# A nanobody against YloU: substitutions at the interface

The nanobody covers a surface formed by a helix, a short strand beside it and an arginine-rich loop. The target is the alkaline shock family protein YloU from Pseudonocardia, possibly just one domain of it. All structures and binding effects described here come from computation, not measurement.

Target sequence: MPDVPDRAADVAAAVLAHPDIARLDGGPFGTVASYRPGRRRLLGVRIGAGDEPVELAVVVRLGTPLPQLAEELGAVVRGVLGPVPVEVTFSDVVSAPGPAAARPGGDRPDP

Starting nanobody: QVQLVESGGGLVQAGGSLRLSCAASGSSFSILLMGWYRQAPGKQREVVATSTSGGTTNYADSVKGRFTISRDNDKNTVDLQMNNLKPEDTADYYCRASVLIDDEAFTAYWGQGTQVTVSS

In silico complex, binder last:
């Protein structure tokens, strides 16, 4: 039924509300996605069948330690869908949003 | 590409009110969520309030009952009414829009921010 893509969009919106999330993507293998009838796939959220985990794939801003961020995102998903297992993939880490100040050393900018 | 334009910040006495506004513009996108975020000096940026296109709202615990988010889907605007302001509400306030680009890609855009200062 078409309700599955609606739930995935609700999860994606809730996840994107977290300020450390820059975007959702399909993960390293392009497999984290949801399908809507007659439309392109939605990247970044896959709600599995039965007791399968909900999968997230996100690109994040450098800042919060990733294990802590994964716990926070799991709680966000469960706030939308109820008690489900959640697996989070961090596909990339990017600089702060908007124009970023230059950083000494030439490495990836910190938040 | 989505552009966000914020207005309404300023200096206000504790107990006072301000109203922030944000308008989103651009092409080839659907806005799923708009919201207000803030960053006080020395702190991480945090969510203040969000509103989905379907009308679901969420608030940080520290602002519940004092702040009200409202959204106009036709104008792609989101406003934040801030009442009973406290010095701890002093921060840069940023509009953020979470969007679906080309019916596939979820991403977020930020405004440049507006300063709110609440004096004792």
């Amino acid at each position: 039924m078409p309700d599955v893509p609606d739930r995935a969009a609700d999860v994606a919106a809730a996840v994107l509300a977290h300020p450390d999330i820059a975007r959702l993507d399909g993960g390293p293998f392009g497999t984290v996605a949801s399908y809507r009838p007659g439309r392109r796939r939605l990247l970044g959220v896959r709600i599995g069948a039965g007791d399968e985990p909900v999968e997230l794939a996100v690109v994040v801003r450098l800042g919060t330690p990733l294990p802590q961020l994964a716990e926070e995102l799991g709680a966000v998903v469960r706030g939308v869908l109820g008690p489900v297992p959640v697996e989070v993939t961090f596909s990339d880490v990017v600089s702060a949003p908007g124009p970023a100040a230059a950083r000494p050393g030439g490495d990836r900018p910190d938040p | 590409q989505v552009q966000l334009v914020e207005s309404g910040g300023g200096l206000v006495q504790a107990g006072g009110s301000l109203r922030l506004s944000c308008a989103a513009s651009g092409s080839s996108f659907s806005i799923l969520l708009m919201g207000w975020y803030r960053q006080a000096p020395g702190k991480q940026r945090e969510v203040v309030a969000t509103s989905t296109s379907g009308g679901t709202t969420n608030y940080a615990d520290s602002v519940k009952g004092r702040f009200t988010i409202s959204r106009d889907n036709d104008k792609n605007t989101v406003d934040l009414q801030m009442n009973n302001l406290k010095p701890e509400d002093t921060a840069d306030y940023y509009c953020r829009a979470s969007v679906l680009i080309d019916d596939e890609a979820f991403t977020a855009y930020w405004g440049q921010g507006t300063q709110v200062t609440v004096s004792s």

Residues are numbered sequentially along each chain, without an antibody numbering scheme. At the start, binder Leu32 and Leu33 in CDR1 rest on the helix at target Ala13 and Ala17, while framework Tyr37 meets target Ala17 and Pro19. CDR3 supplies most other contacts. Each mutant is made from the working design, the best so far, and compared with it.

## Phenylalanine 106 to valine

Phenylalanine 106 to valine versus the working design is a tie in predicted binding. Binder Phe106, in CDR3, lies against target Ala12, Leu16, Leu24 and Leu42, and its backbone hydrogen-bonds to that of Leu24. Valine keeps all but the Leu24 packing. The pose shifts, bringing binder Asp103 to the target Arg40 backbone and binder Ala108 to target Leu16, which may compensate. Phenylalanine stays.

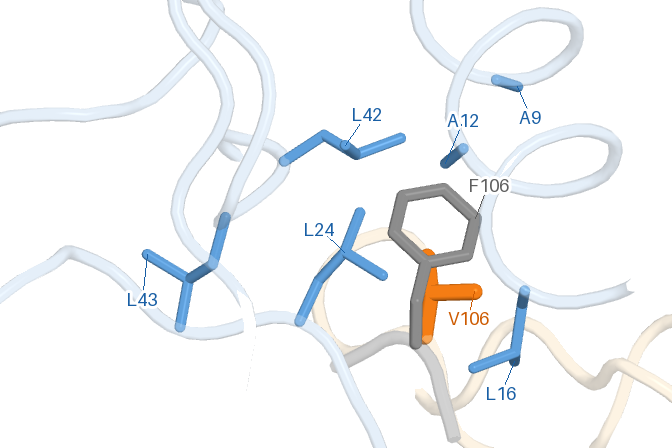
Phenylalanine 106 to valine, with the old side chain gray, the new one orange, and target residues including Leu16, Leu24 and Leu42 blue. These views use one predicted model apiece and draw its polar contacts as dashes; the description keeps to bonds found in a majority of the models.

## Arginine 96 to lysine

The arginine 96 to lysine mutant is predicted to lower affinity. From the base of CDR3, binder Arg96 hydrogen-bonds to the backbone of target Leu16 and Ile21, around the end of the helix. With lysine, the complex cannot be placed reliably. The charge is unchanged, so the broad, multi-donor guanidinium group probably matters. Arginine stays.

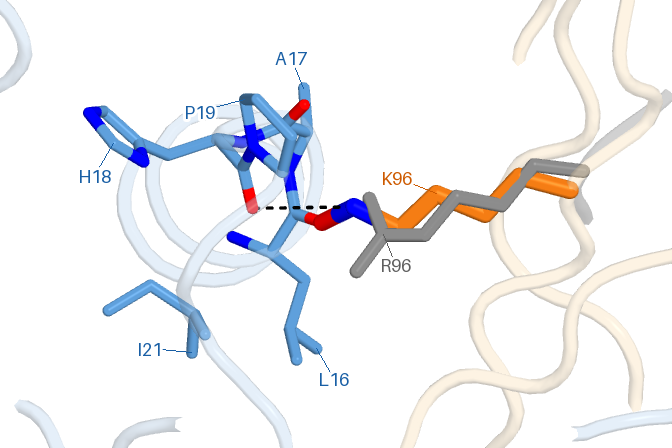
Arginine 96 to lysine beside target Leu16, His18 and Ile21.

## Aspartate 103 to tryptophan and glutamate 104 to glutamine

With aspartate 103 to tryptophan and glutamate 104 to glutamine, computed binding is diminished. In CDR3, binder Asp103 forms salt bridges with target Arg36 and Arg39, and binder Glu104 with target Arg40 and Arg41. The mutant has no dependable pose. Lost charge pairing or added bulk could be responsible, and the substitutions cannot be separated. Neither is kept.

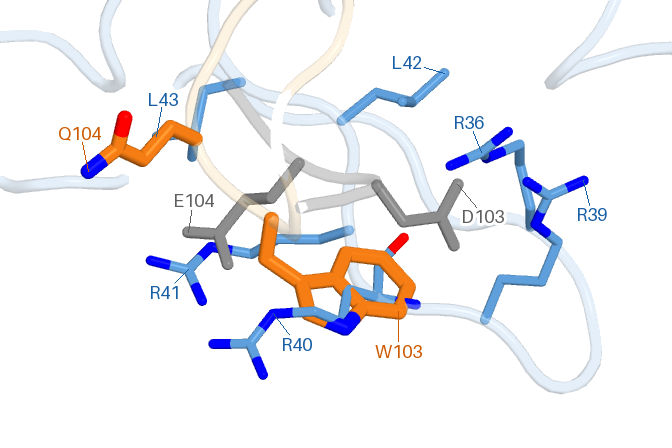
Aspartate 103 to tryptophan and glutamate 104 to glutamine, overlaid on the earlier pose near target Arg36, Arg39, Arg40 and Arg41.

## Alanine 108 to valine

Alanine 108 to valine comes out about level with the working design in predicted binding. Binder Ala108, late in CDR3, pairs its backbone with that of target Ala22. Valine preserves this bond and adds packing against Ala22. However, the pose moves, and binder Asp103 loses its backbone bond to target Arg36 while binder Phe106 leaves target Ala12. Gains and losses seem to cancel, and alanine remains.

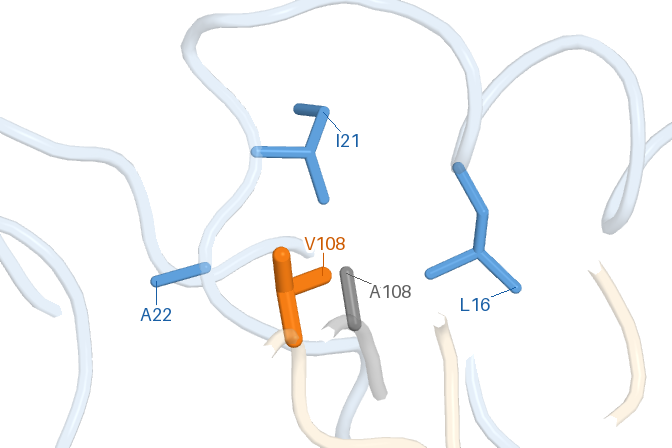
Alanine 108 to valine near target Leu16, Ile21 and Ala22.

## Phenylalanine 106 to leucine

Phenylalanine 106 to leucine is predicted to lower affinity sharply. Where the binder's ring sat among target Ala12, Leu16, Leu24 and Leu42, leucine yields no trustworthy arrangement. Since the smaller valine is tolerated, neither size nor hydrophobicity alone explains this. Phenylalanine stays.

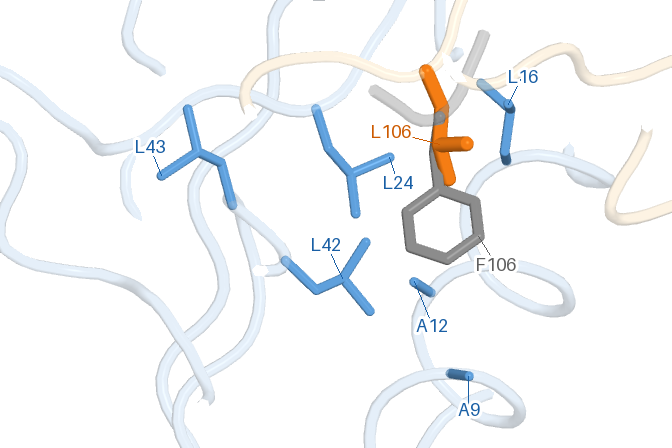
Phenylalanine 106 to leucine among target Ala12, Leu16, Leu24 and Leu42.

## Aspartate 103 to methionine and glutamate 104 to tryptophan

With aspartate 103 to methionine and glutamate 104 to tryptophan, modelled binding is greatly diminished. The binder's acidic pair gives way to large, uncharged side chains, and no reliable pose emerges. They plausibly suit the target's arginine-rich loop poorly, although neither can be blamed individually. Both are dropped.

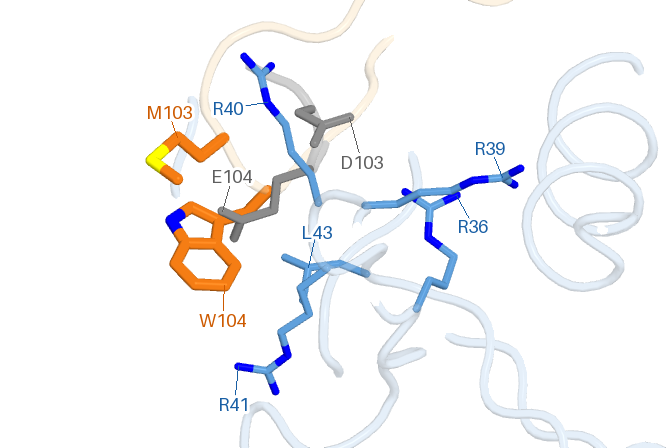
Aspartate 103 to methionine and glutamate 104 to tryptophan near target Arg36, Arg39, Arg40 and Arg41.

## Arginine 96 to methionine

Arginine 96 to methionine versus the working design gives a large predicted advantage to the working design. Methionine is long but cannot donate the side-chain hydrogen bonds that arginine offers the backbone of target Leu16 and Ile21, and the binder's placement becomes uncertain. It fares worse than lysine, consistent with a need for a charged donor. Arginine is retained.

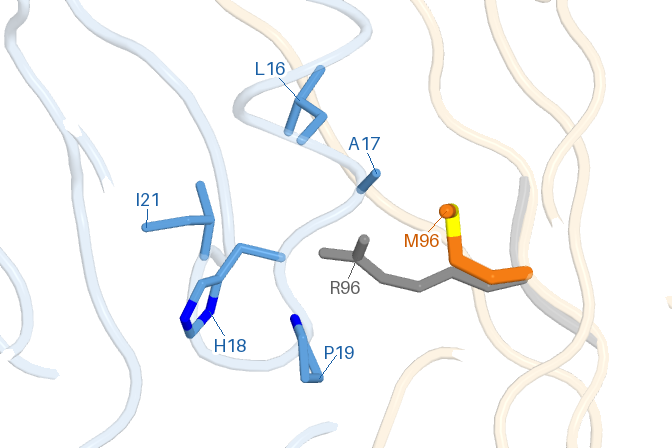
Arginine 96 to methionine, overlaid on the earlier pose beside target Leu16, His18 and Ile21.

## Isoleucine 101 to proline and aspartate 103 to glycine

The mutant combining isoleucine 101 to proline and aspartate 103 to glycine is predicted to enhance affinity. Binder position 101, in CDR3, has no persistent target contact before or after. Gly103 gives up the salt bridges to target Arg36 and Arg39 and only grazes Arg40, so those bridges appear dispensable.

In the shifted pose, binder Leu33 gains target Leu16, binder Ala105 gains target Leu43, and binder Thr107 gains target Arg23. Binder Glu104 loses its backbone bond to target Leu43, and binder Phe106 stops packing against target Ala12 and Leu24. Proline restricts a backbone and glycine frees it, so the pair may reshape CDR3, but neither earns the credit alone. Both enter the working design.

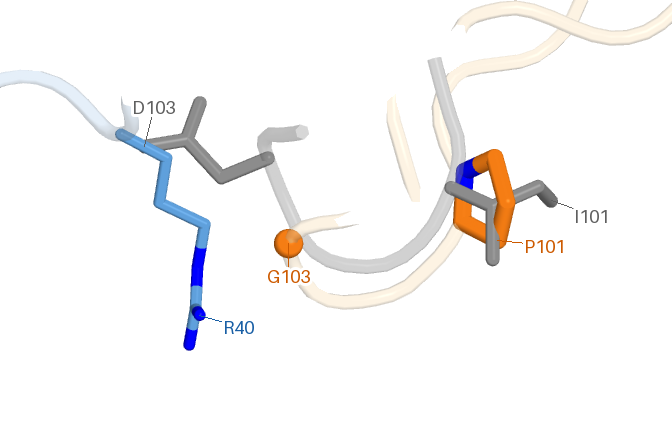
Isoleucine 101 to proline and aspartate 103 to glycine near target Arg40, with the old binder overlaid on the new pose.

## Alanine 108 to serine

With alanine 108 to serine, predicted binding is severely diminished. Serine could in principle keep alanine's backbone bond to target Ala22, yet no convincing complex forms. Valine was tolerated in the starting design, which suggests that the trouble is a polar hydroxyl in nonpolar surroundings. Alanine stays.

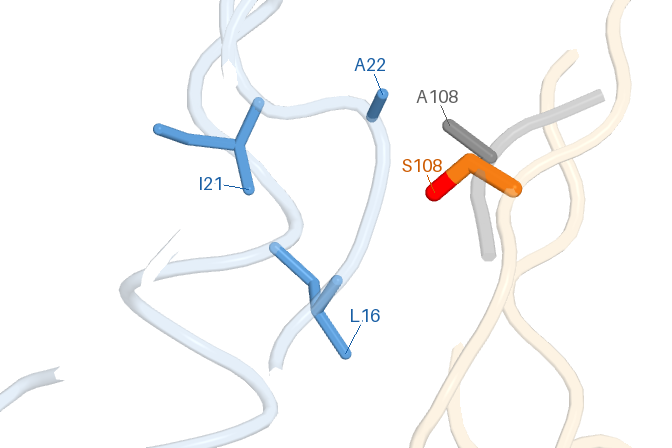
Alanine 108 to serine near target Leu16, Ile21 and Ala22.

## Phenylalanine 106 to glutamine

Phenylalanine 106 to glutamine falls far behind the working design in computed binding. Binder Phe106 now rests on target Leu16 and Leu42, still bonded to the Leu24 backbone. Glutamine leaves the pose unresolved, perhaps partly because its amide finds no polar partner among leucine side chains. It is not kept.

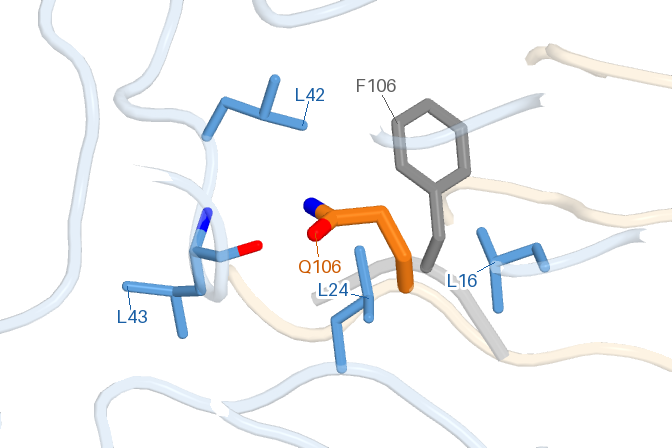
Phenylalanine 106 to glutamine among target Leu16, Leu24, Leu42 and Leu43.

## Phenylalanine 106 to arginine

Phenylalanine 106 to arginine is predicted to be strongly affinity-lowering. The ring's contacts with target Leu16 and Leu42 give way to an ill-defined complex. Burying a positive charge on this hydrophobic patch, close to the target's own arginines, is probably costly. Phenylalanine remains.

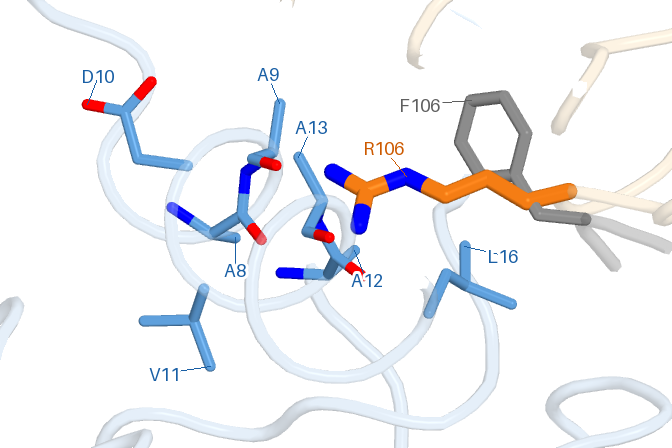
Phenylalanine 106 to arginine, overlaid on the earlier pose near target Ala9, Ala12, Ala13 and Leu16.

## Leucine 100 to aspartate

With leucine 100 to aspartate, predicted binding is greatly enhanced. Binder Leu100, in CDR3, touched target Leu42 at the start but has no lasting contact in the working design. Aspartate merely brushes target Arg40 as the pose adjusts, too little to explain the gain. Trading an idle hydrophobic group for a negative charge near the arginine-rich loop may help at longer range. Asp100 joins the working design.

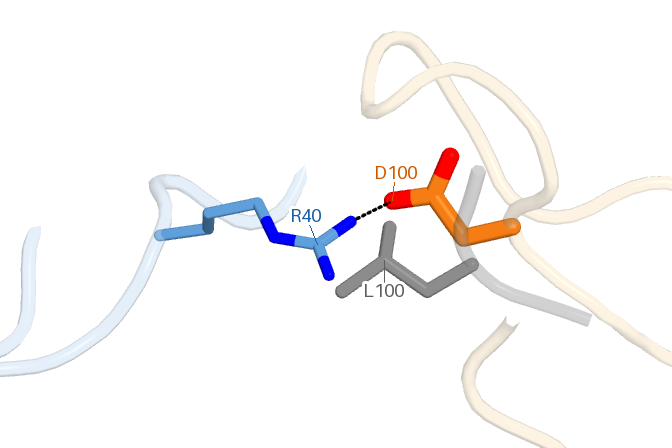
Leucine 100 to aspartate near target Arg40.

## Threonine 107 to tyrosine

Threonine 107 to tyrosine versus the working design leaves the working design far ahead in predicted binding. At this CDR3 position, both residues lie against target Arg23. With tyrosine, though, the pose changes and binder Ala105 loses target Leu43. The ring may disturb the fit of the segment running along the target's strand. Threonine stays.

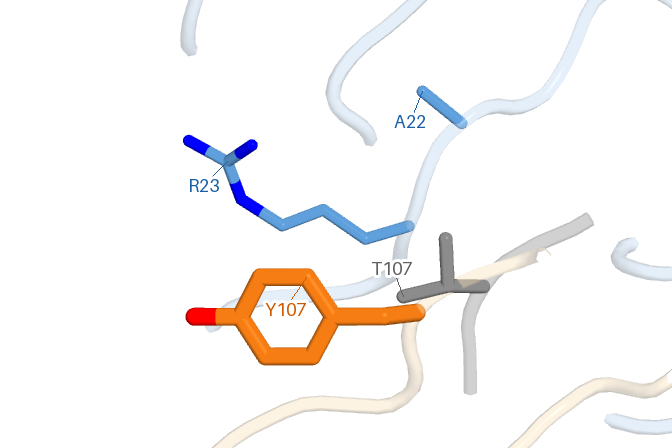
Threonine 107 to tyrosine beside target Ala22 and Arg23.

## Phenylalanine 106 to tyrosine

Phenylalanine 106 to tyrosine is predicted to preserve affinity. Tyrosine keeps the packing on target Leu16 and Leu42 and the backbone bond to Leu24, and adds packing on Leu24 without a clear benefit. Phenylalanine, tyrosine and valine all offer nonpolar surface and favor extended backbones more than leucine, glutamine or arginine do, which may explain the pattern here. Phenylalanine is retained.

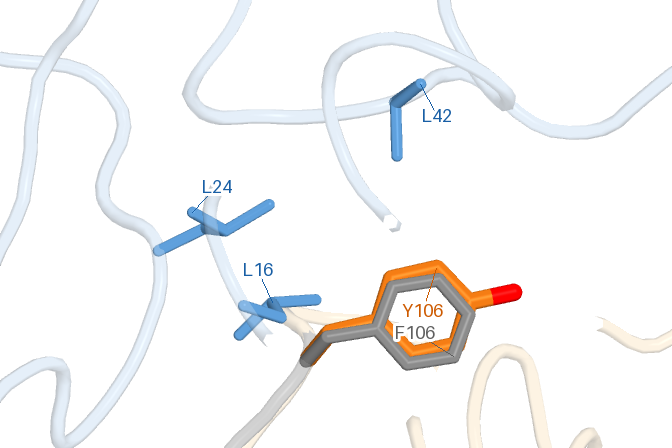
Phenylalanine 106 to tyrosine among target Leu16, Leu24 and Leu42.

## Arginine 96 to lysine in the current working design

With arginine 96 to lysine in this background, modelled binding is diminished. Binder Arg96 now bonds to the backbone of target Leu16, His18 and Ile21, whereas lysine reaches only Leu16. Binder Leu33 also trades target Leu16 for Ala13. This supports the inference that lysine's compact amino group cannot span the site as guanidinium does. Arginine stays.

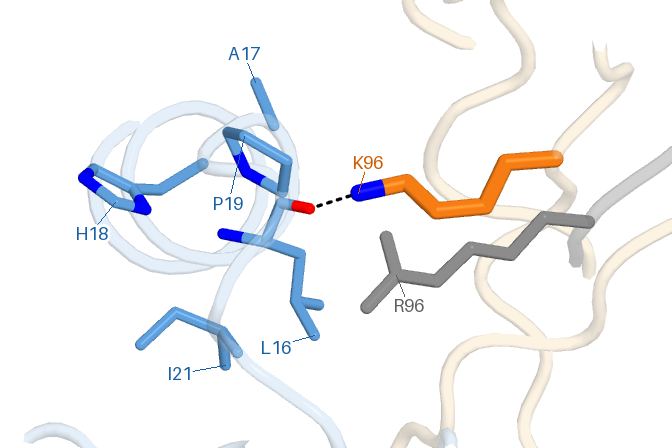
Arginine 96 to lysine near target Leu16, His18 and Ile21.

## Serine 98 to alanine

Serine 98 to alanine versus the working design gives the predicted binding advantage to the mutant. Both residues, early in CDR3, sit against target Leu16, where a methyl group probably fits better than a hydroxyl. As the binder resettles, its CDR2 residue Thr52 meets target Ala13 and its Arg96 adds a bond to the target Ala17 backbone, while its Leu33 leaves target Leu16. Ala98 is carried forward.

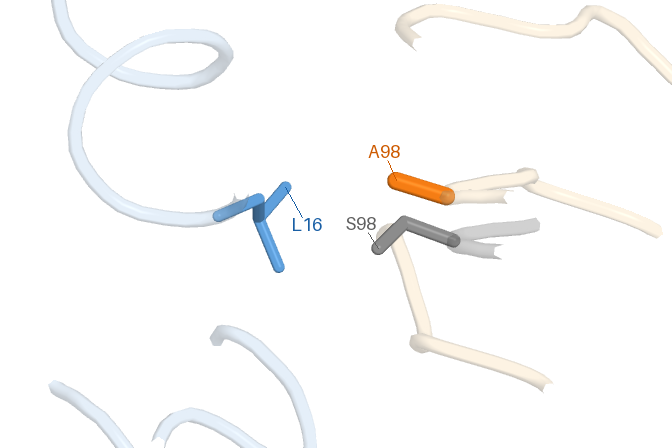
Serine 98 to alanine against target Leu16.

## Threonine 107 to aspartate

Threonine 107 to aspartate is predicted to lower affinity. Aspartate still packs against target Arg23 but forms no salt bridge with it. The pose shifts and binder Arg96 gains contact with target Pro19, so the contacts do not explain the decline. Threonine's branched, strand-favoring shape may be what both aspartate and tyrosine lack. Threonine stays.

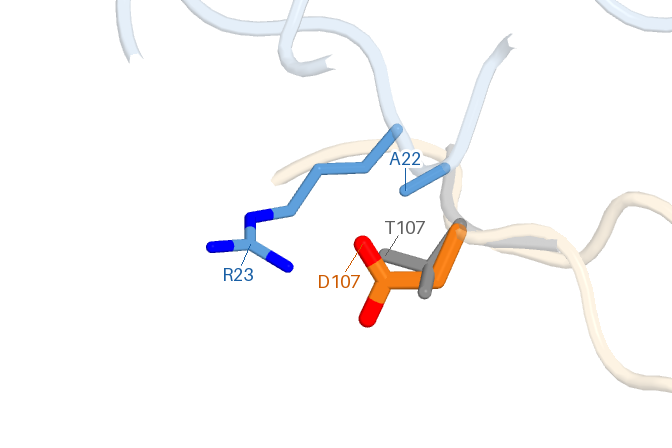
Threonine 107 to aspartate beside target Ala22 and Arg23.

## The resulting design

The best design overall carries serine 98 to alanine, leucine 100 to aspartate, isoleucine 101 to proline and aspartate 103 to glycine. It is predicted to bind far better than the starting nanobody, with a confidently modelled interface.

Final nanobody: QVQLVESGGGLVQAGGSLRLSCAASGSSFSILLMGWYRQAPGKQREVVATSTSGGTTNYADSVKGRFTISRDNDKNTVDLQMNNLKPEDTADYYCRAAVDPDGEAFTAYWGQGTQVTVSS

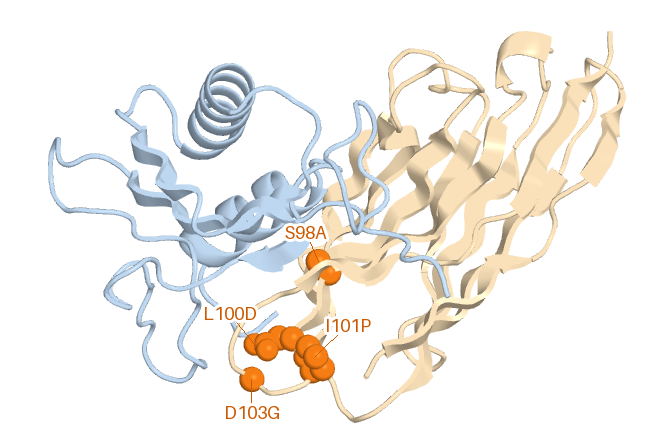
The whole final complex, with the target pale blue, the binder pale orange and the side chains that differ from the start as orange spheres.

## What this target wants from a binder

The predictions favor arginine at binder position 96, bonding to the backbone of target Leu16, Ala17, His18 and Ile21, and alanine over serine at 98, against target Leu16. Binder Leu32, Leu33, Tyr37, Thr52 and Trp110 cover the target from Ala9 to Pro19, although substitutions at these positions are untested.

Along the target's strand, binder positions 106 and 108 supply backbone pairing with target Leu24 and Ala22. The predictions favor phenylalanine or tyrosine at 106, threonine at 107 and alanine at 108, with valine tolerated at 106 or 108 in the starting design. Near the arginine-rich loop, they favor binder Asp100 and the Pro101 and Gly103 pair, despite little direct contact.

They argue against lysine or methionine at binder position 96, leucine, glutamine or arginine at 106, tyrosine or aspartate at 107, serine at 108, and replacing both acids at 103 and 104 with larger, uncharged residues.